Biochemist: The target is a bacterial protein-L-isoaspartate O-methyltransferase.

Target sequence: MTEKLGIRPGDKVLEIGTGSGYQAAILSRLARVVYTIEIVEPLCREAAATLGRLGFSNVEVRCGDGFVGWPEEAPFDAIMLTASPENIPNPLVEQLAPGGRMILPLGGHYQELVLIQRSLEGQLSRRELIPVRFVPMTGEAETR

Starting minibinder: SPEERLFQPKNLGLFMMRILFSEAPSLSEEEKEEAREFLDEEFEELAEEYREELGDEKFDEYYSNLFGR

The predicted pose of the binder on its target:
């Protein structure tokens, strides 16, 4: 096991769409702490068990709707969505720290990867990066 | 489909993380470089499987779009 990144005072990260937990495990190597949310309850429980068994102690898993974020632990330095919402979820933007970044697939048939940044002064900017194709985000995101 | 496998979260997740951590004001330039190297190594482990599935031409096009090369 390599500790290439050393001790990290670094980022608090929110991931929307835990899935198997693979990405949360990778994020745990890059961040101070990872919060990850999965709406499909059996996947959520399985991912939480796997991450715990494998010793990823800086990862917290919540079963629930990722659209609302994780207000109890907000703000976040980085937010990553692995499913495409209909629109940018305002609650997640509100949970973004000064200097924070949020990356998500956005759009219908022709999706683009979008980067949203909040400046240290609190100003938001948006940048379209590349075309992508992710699965649709479910839950509150389907109607908002 | 082959395109759906290419766009699976773990394939694009490493690219997204690369962008997120390159923009992290909490990290020094050295720490950002370490994160990039780590993520590039993780992607290289995935790359052989995708190259075999997609063929060289399509893989090189996709890689260039993801990493700006």
């Amino acid at each position: 096991m390599t500790e290439k990144l050393g001790i990290r005072p670094g980022d608090k990260v929110l991931e929307i769409g835990t899935g198997s937990g693979y990405q949360a495990a990778i994020l745990s190597r890059l961040a101070r702490v990872v919060y990850t949310i999965e709406i499909v309850e059996p996947l959520c429980r399985e991912a939480a068990a796997t991450l715990g068994r494998l010793g990823f102690s800086n990862v917290e898993v919540r079963c629930g709707d990722g659209f609302v974020g994780w207000p109890e632990e907000a703000p976040f330095d980085a937010i990553m969505l692995t499913a495409s919402p209909e629109n940018i979820p305002n609650p997640l933007v509100e949970q973004l720290a000064p200097g924070g970044r949020m990356i998500l697939p956005l759009g219908g048939h022709y999706q683009e990867l979008v980067l949203i940044q909040r400046s240290l002064e609190g100003q938001l900017s948006r940048r379209e990066l590349i075309p992508v194709r992710f699965v649709p985000m479910t839950g509150e995101a389907e109607t908002r | 489909s082959p395109e759906e496998r290419l766009f699976q979260p773990k394939n694009l997740g490493l690219f997204m993380m690369r962008i997120l951590f390159s923009e992290a004001p909490s990290l020094s330039e050295e720490e950002k470089e370490e994160a990039r190297e780590f993520l590039d190594e993780e992607f290289e482990e995935l790359a052989e499987e995708y190259r075999e599935e997609l063929g060289d031409e399509k893989f090189d096009e996709y890689y260039s779009n993801l990493f700006g090369r």

Structural biologist: Nothing here is measured in a lab; structures and outcomes alike are computed predictions.

Biochemist: Up, down or flat: how does F21L affect predicted binding?

Structural biologist: Down, sharply. Phe21, in the binder's first helix, rests against target Leu27 and Leu30. With leucine, no reliable bound arrangement emerges, suggesting that this hydrophobic patch needs the larger ring. The starting design remains the current lead.

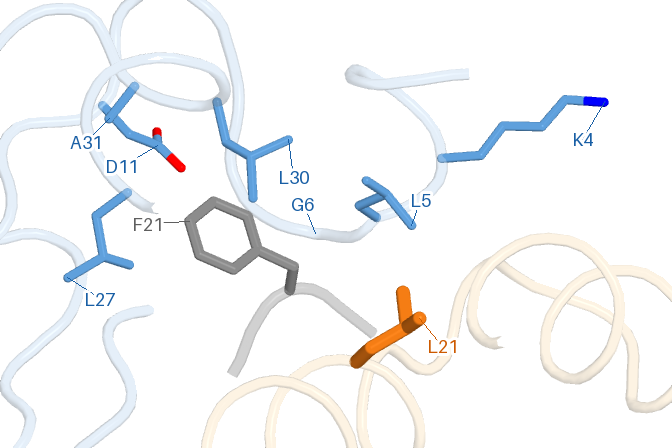
F21L, with the old side chain gray, the new one orange and target residues, including Leu27 and Leu30, blue. In every panel, a dashed line is a polar contact in that particular model; the description keeps to bonds found in a majority of the models.

Biochemist: Would K10N/F15W/M16W help or hurt the interaction?

Structural biologist: Hurt, and badly, in the prediction. On the first helix, binder Lys10 meets target Tyr22, Phe15 meets target Leu113 and Ile130, and Met16 nestles among target Met80, Ile103, Leu113 and Phe134. The variant cannot be placed with confidence. Two tryptophans may be too bulky, but no single mutation can be blamed.

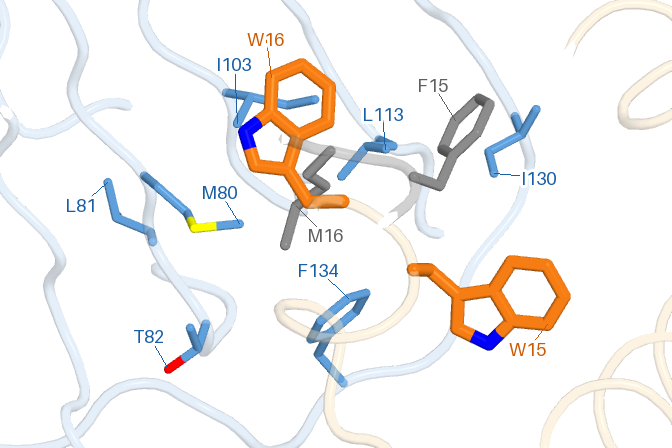
M16W and F15W, with target Met80, Ile103, Leu113, Ile130 and Phe134.

Biochemist: Is M16A/E34K/E61F beneficial, detrimental or neutral?

Structural biologist: Detrimental, as modelled, with the binding mode left uncertain. Binder Glu34, in the second helix, only grazes target Lys4 and Leu5, and Glu61, in the third, has no consistent partner. Removing most of binder Met16's hydrophobic side chain is a plausible cause, though it isn't isolated.

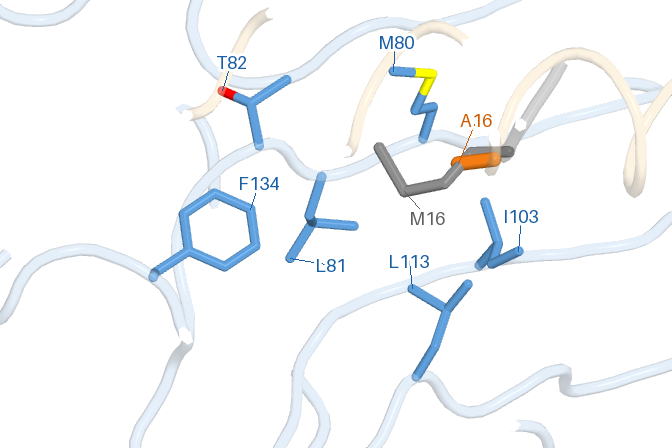
M16A, with target Met80, Ile103, Leu113 and Phe134.

Biochemist: Would swapping the current lead for the P9E variant improve our hit?

Structural biologist: Yes, a large predicted improvement. Binder Pro9 only brushes target Gln23, whereas glutamate lies against target Phe134. Binder Gln8 also reaches that ring, while Met16 trades it for target Thr82. Proline lacks the backbone hydrogen a helix uses for bonding, so replacing it may let the first helix settle better. This becomes the current lead.

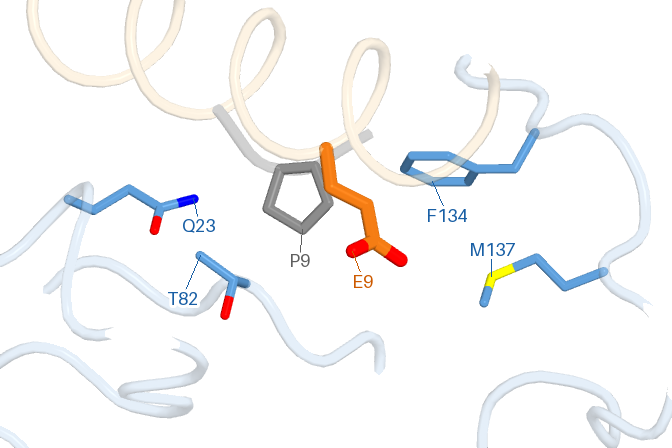
P9E, with target Gln23, Thr82, Phe134 and Met137.

Biochemist: Does N11F/F15M/Y63F help or hurt?

Structural biologist: Neither; predicted binding is about the same. Methionine at binder position 15 only skims target Leu113 and Ile130, which phenylalanine covers. Binder positions 11 and 63 have no stable target contact before or after. The mutations could be individually neutral or offset one another, and none is kept.

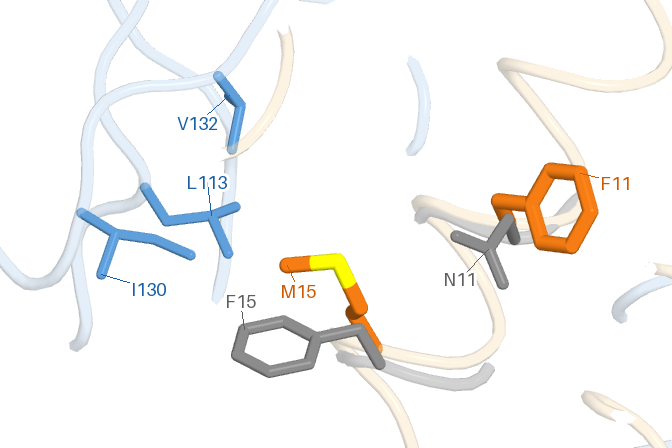
F15M and N11F, with target Leu113, Ile130 and Val132.

Biochemist: Does E9T/M16A/E31Q send predicted binding up, down or nowhere?

Structural biologist: Far down, with no dependable placement. In the current lead, Glu9 touches target Phe134, Met16 sits among target Met80, Thr82, Ile103 and Leu113, and second-helix Glu31 hardly reaches target Arg8. Both variants containing M16A suffer, which hints that this hydrophobic site needs filling, but both carry other mutations.

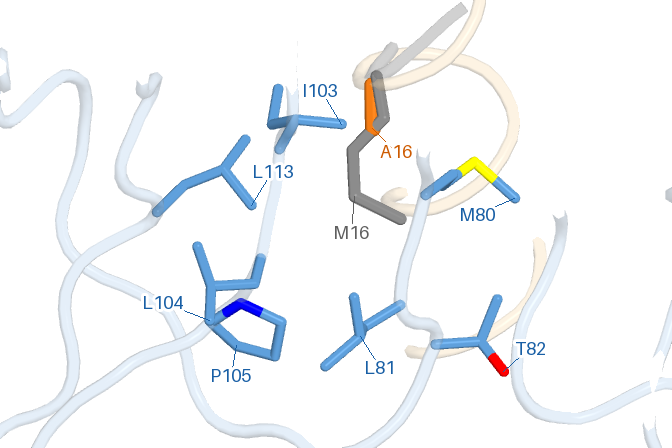
M16A, with target Met80, Thr82, Ile103 and Leu113.

Biochemist: Would A24V help or hurt the interaction?

Structural biologist: It is predicted to hurt greatly. Ala24, in the loop after the binder's first helix, lightly touches target Asp11 and Arg101. Valine grazes target Gly10 instead, and the binder shifts. Its Ser26 loses a hydrogen bond to target Asp11, while its Gln8 and Met16 leave target Phe134 and Thr82, respectively. The loop may lack room for a branched side chain.

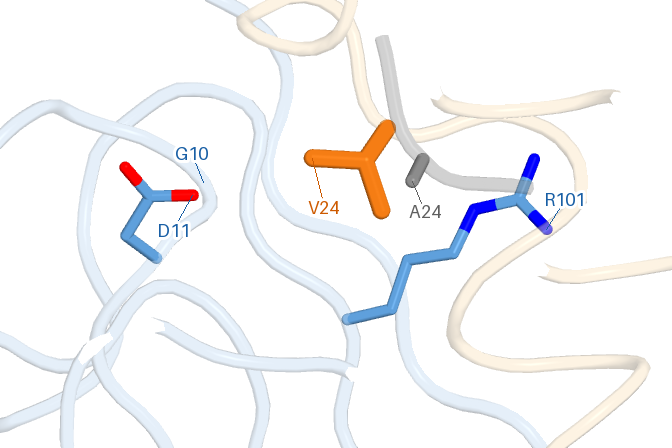
A24V, with target Gly10, Asp11 and Arg101.

Biochemist: Choose a label for E23Q: beneficial, detrimental or neutral.

Structural biologist: Neutral, by prediction. Binder Glu23, at the first helix's end, contacts target Leu115, hydrogen-bonds to Gln117 and forms a salt bridge with Arg127. Uncharged glutamine keeps only the hydrogen bond, while binder Tyr62 gains contact with target Val135. The salt bridge seems dispensable, but the current lead keeps glutamate.

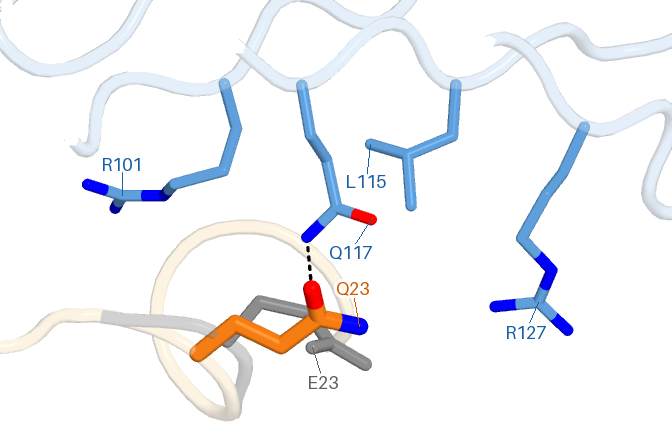
E23Q, with target Leu115, Gln117 and Arg127.

Biochemist: Would moving to the L14E variant improve our hit?

Structural biologist: No, a predicted setback. First-helix Leu14 leans on target Ile26, whereas glutamate finds no lasting partner, probably because a charge suits that greasy surface poorly. The binder repositions and gains contacts elsewhere, including its Phe21 with target Val13, but its Lys10, Met16 and Glu23 lose target Tyr22, Thr82 and Arg127, respectively.

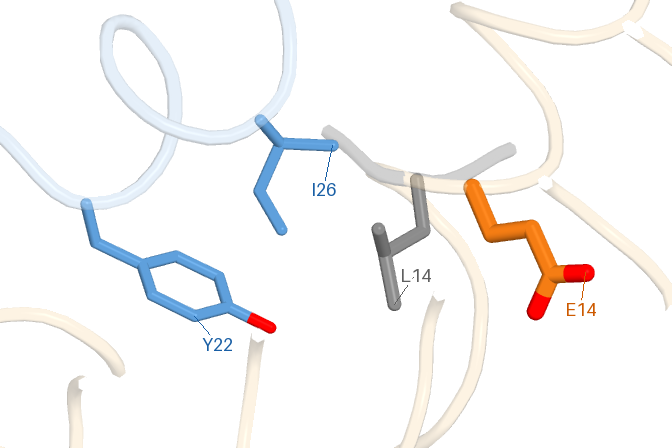
L14E, with target Tyr22 and Ile26.

Biochemist: Does E9F help or hurt?

Structural biologist: Neither, as computed. Phenylalanine keeps the contact with target Phe134 and adds Thr82, to no clear advantage, so binder Glu9 stays. That such different side chains fare alike suggests the earlier gain comes from removing proline more than from adding charge.

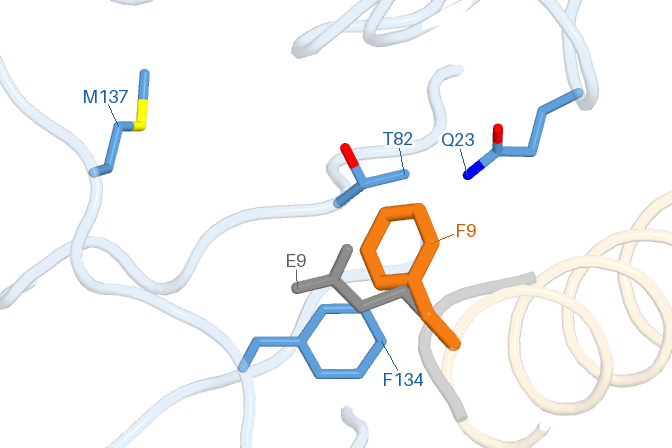
E9F, with target Thr82 and Phe134.

Biochemist: Up, down or flat for predicted binding with M17L?

Structural biologist: Down. First-helix Met17 reaches target Gln23, Ile26, Leu27 and Met80. Leucine keeps all but Gln23, and binder Met16 loses target Thr82. Both side chains are hydrophobic, so methionine's reach and flexibility probably make the difference.

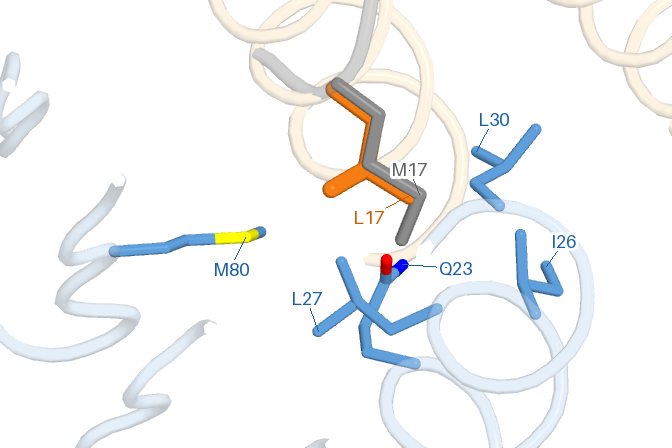
M17L, with target Gln23, Ile26, Leu27 and Met80.

Biochemist: Would K10P help or hurt the interaction?

Structural biologist: Hurt, according to the prediction. Proline touches target Tyr22 as lysine does, but binder Met16 slips from target Thr82 back to Phe134, as in the starting design. A proline in this stretch may again be disturbing the first helix.

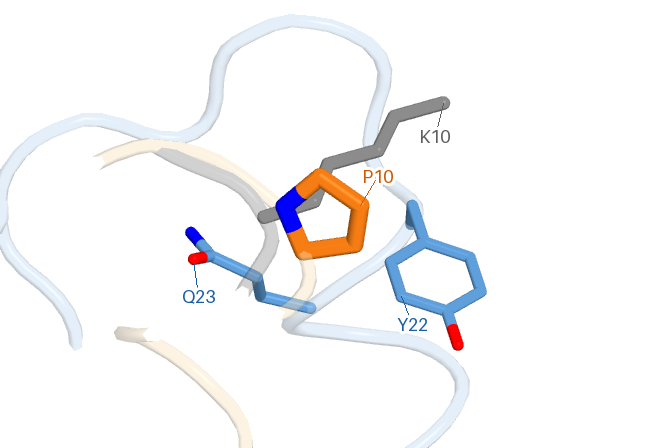
K10P, with target Tyr22 and Gln23.

Biochemist: Is L20W beneficial, detrimental or neutral?

Structural biologist: Strongly detrimental, as modelled. First-helix Leu20 fits among target Ala78, Met80, Arg101 and Ile103, all on strands, and its backbone hydrogen-bonds to that arginine. Tryptophan yields no convincing complex, probably because its double ring overfills the site.

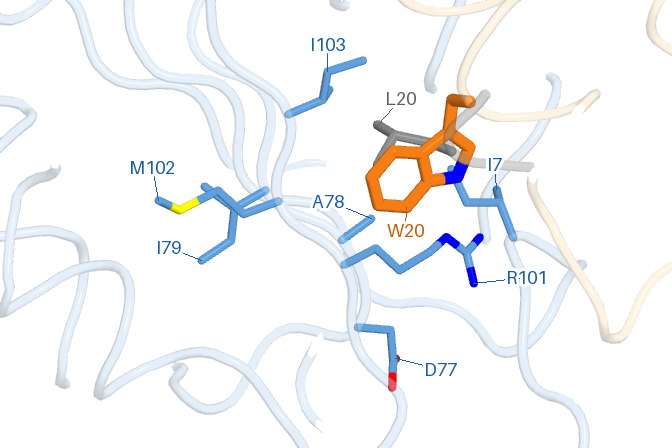
L20W, with target Ala78, Arg101 and Ile103.

Biochemist: Would swapping the current lead for F21V improve our hit?

Structural biologist: No, a computed setback. Binder Phe21 covers target Leu27 and Leu30, while valine scarcely reaches Leu30. The binder moves: its Glu9 backbone gains a hydrogen bond to target Gln23, but its Ile19 and Ser26 lose target Leu115 and Asp11, respectively. Both smaller replacements fall short of the ring, though the contacts don't explain why leucine's drop is larger.

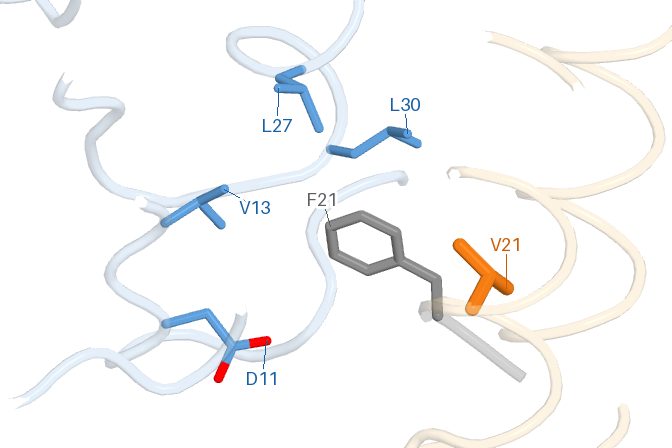
F21V, with target Asp11, Leu27 and Leu30.

Biochemist: Does I19Q/S26L/L27F help or hurt?

Structural biologist: It hurts predicted binding severely, leaving no trustworthy arrangement. First-helix Ile19 lies on target Ile103, Leu115 and Leu129. In the binder's loop, Ser26 hydrogen-bonds to target Asp11, and the binder's own Leu27 has no regular partner. Burying a polar amide or losing the serine hydroxyl could each be costly, but the effects can't be separated.

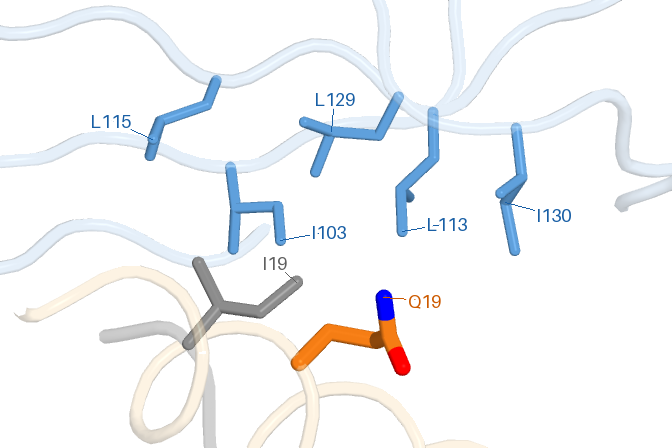
I19Q, with target Ile103, Leu115 and Leu129.

Biochemist: Up, down or flat: what does F15Y/I19V/E53L do to predicted binding?

Structural biologist: Up. Binder Tyr15 retains target Leu113 and Ile130, and Val19 retains target Ile103, Leu115 and Leu129, preserving aromatic and branched hydrophobic character. Position 53, in the second helix, makes no consistent contact either way. Binder Gln8 gains a hydrogen bond to target Arg133's backbone, and binder Tyr62 meets target Val135. No mutation can be credited alone, and all three join P9E in the current lead.

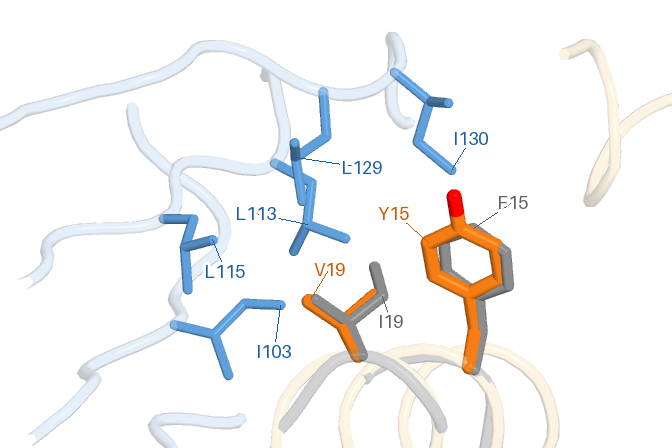
I19V and F15Y, with target Ile103, Leu113, Leu115, Leu129 and Ile130.

Biochemist: Would N11F alone help or hurt the interaction?

Structural biologist: Help, in the prediction, so it is carried forward. Neither residue at this first-helix position steadily touches the target, so any explanation is indirect. Binder Leu14 moves from target Ile26 to Tyr22, where binder Leu46 joins it. Binder Glu23 trades packing on target Arg101 for Leu115, and binder Leu12 loses target Val132. The helices may settle differently. The earlier neutral variant containing N11F has different accompanying residues, which may mask the benefit.

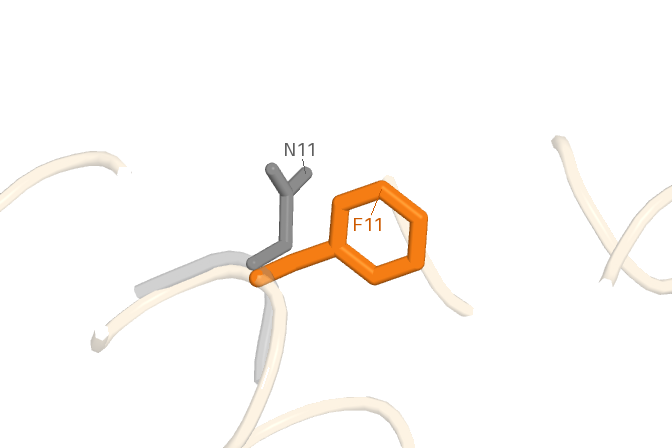
N11F, with no target residue near enough to be drawn.

Biochemist: Which label fits F38N/N65S/F67L: beneficial, detrimental or neutral?

Structural biologist: Detrimental, as computed. Second-helix Phe38 covers target Ile26, Arg29 and Leu30, while asparagine just brushes Leu30. In the binder's third helix, position 65 loses a faint touch on target Arg133, and position 67 loses target Ile130 and Val132. Binder Arg5 also releases target Phe134, Val135 and Met137, although binder Leu12, Leu14 and Met16 regain earlier contacts. Losing two aromatic rings plausibly matters, but neither loss is isolated.

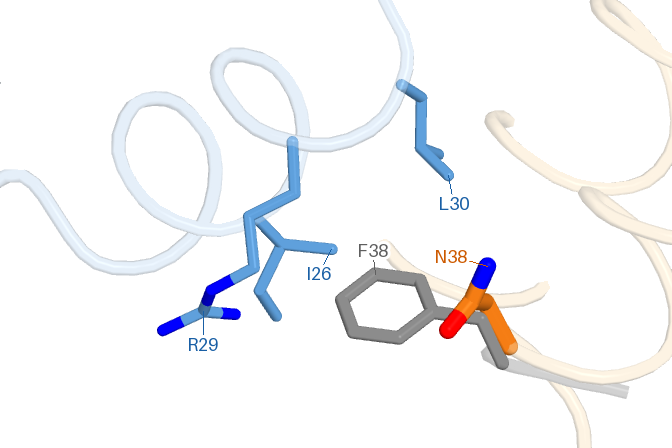
F38N, with target Ile26, Arg29 and Leu30.

Biochemist: Which design comes out best overall?

Structural biologist: The one carrying P9E/N11F/F15Y/I19V/E53L. It is predicted to bind far better than the start, with a confidently modelled interface.

Final sequence: SPEERLFQEKFLGLYMMRVLFSEAPSLSEEEKEEAREFLDEEFEELAEEYRELLGDEKFDEYYSNLFGR

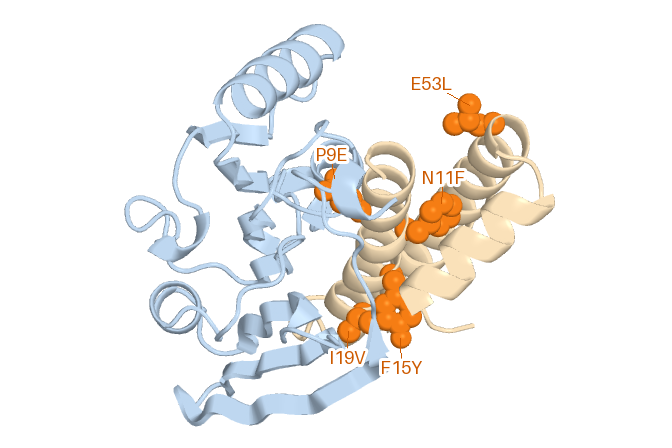
The final complex, with the target pale blue, the binder pale orange and side chains that differ from the start as orange spheres.

Biochemist: So what does this target want from a binder?

Structural biologist: The predictions favor a first helix with closely fitted hydrophobic side chains. Facing the target's strands, that means an aromatic residue at binder position 15, though methionine may be tolerated, along with Met16, valine or isoleucine at 19, and Leu20. Facing the target helix that bears Ile26, Leu27 and Leu30, it means the binder's nonpolar Leu14, flexible Met17 and aromatic Phe21, probably supported by Phe38.

Around that core, binder Arg5 and Gln8 hydrogen-bond to the backbone of the target loop containing Phe134, binder Ser26 bonds to target Asp11, and binder Phe67 covers target Ile130 and Val132. Binder position 23 accepts glutamate or glutamine, position 9 accepts glutamate or phenylalanine, and Phe11 can help without direct contact.

The predictions disfavor proline at binder position 9 or 10, a negative charge at 14, leucine at 17, added bulk at 20 or 24, and smaller side chains at 21. Less certainly, since the evidence comes from combined mutations, they also discourage alanine or tryptophan at 16 and polar residues at 19 or 38.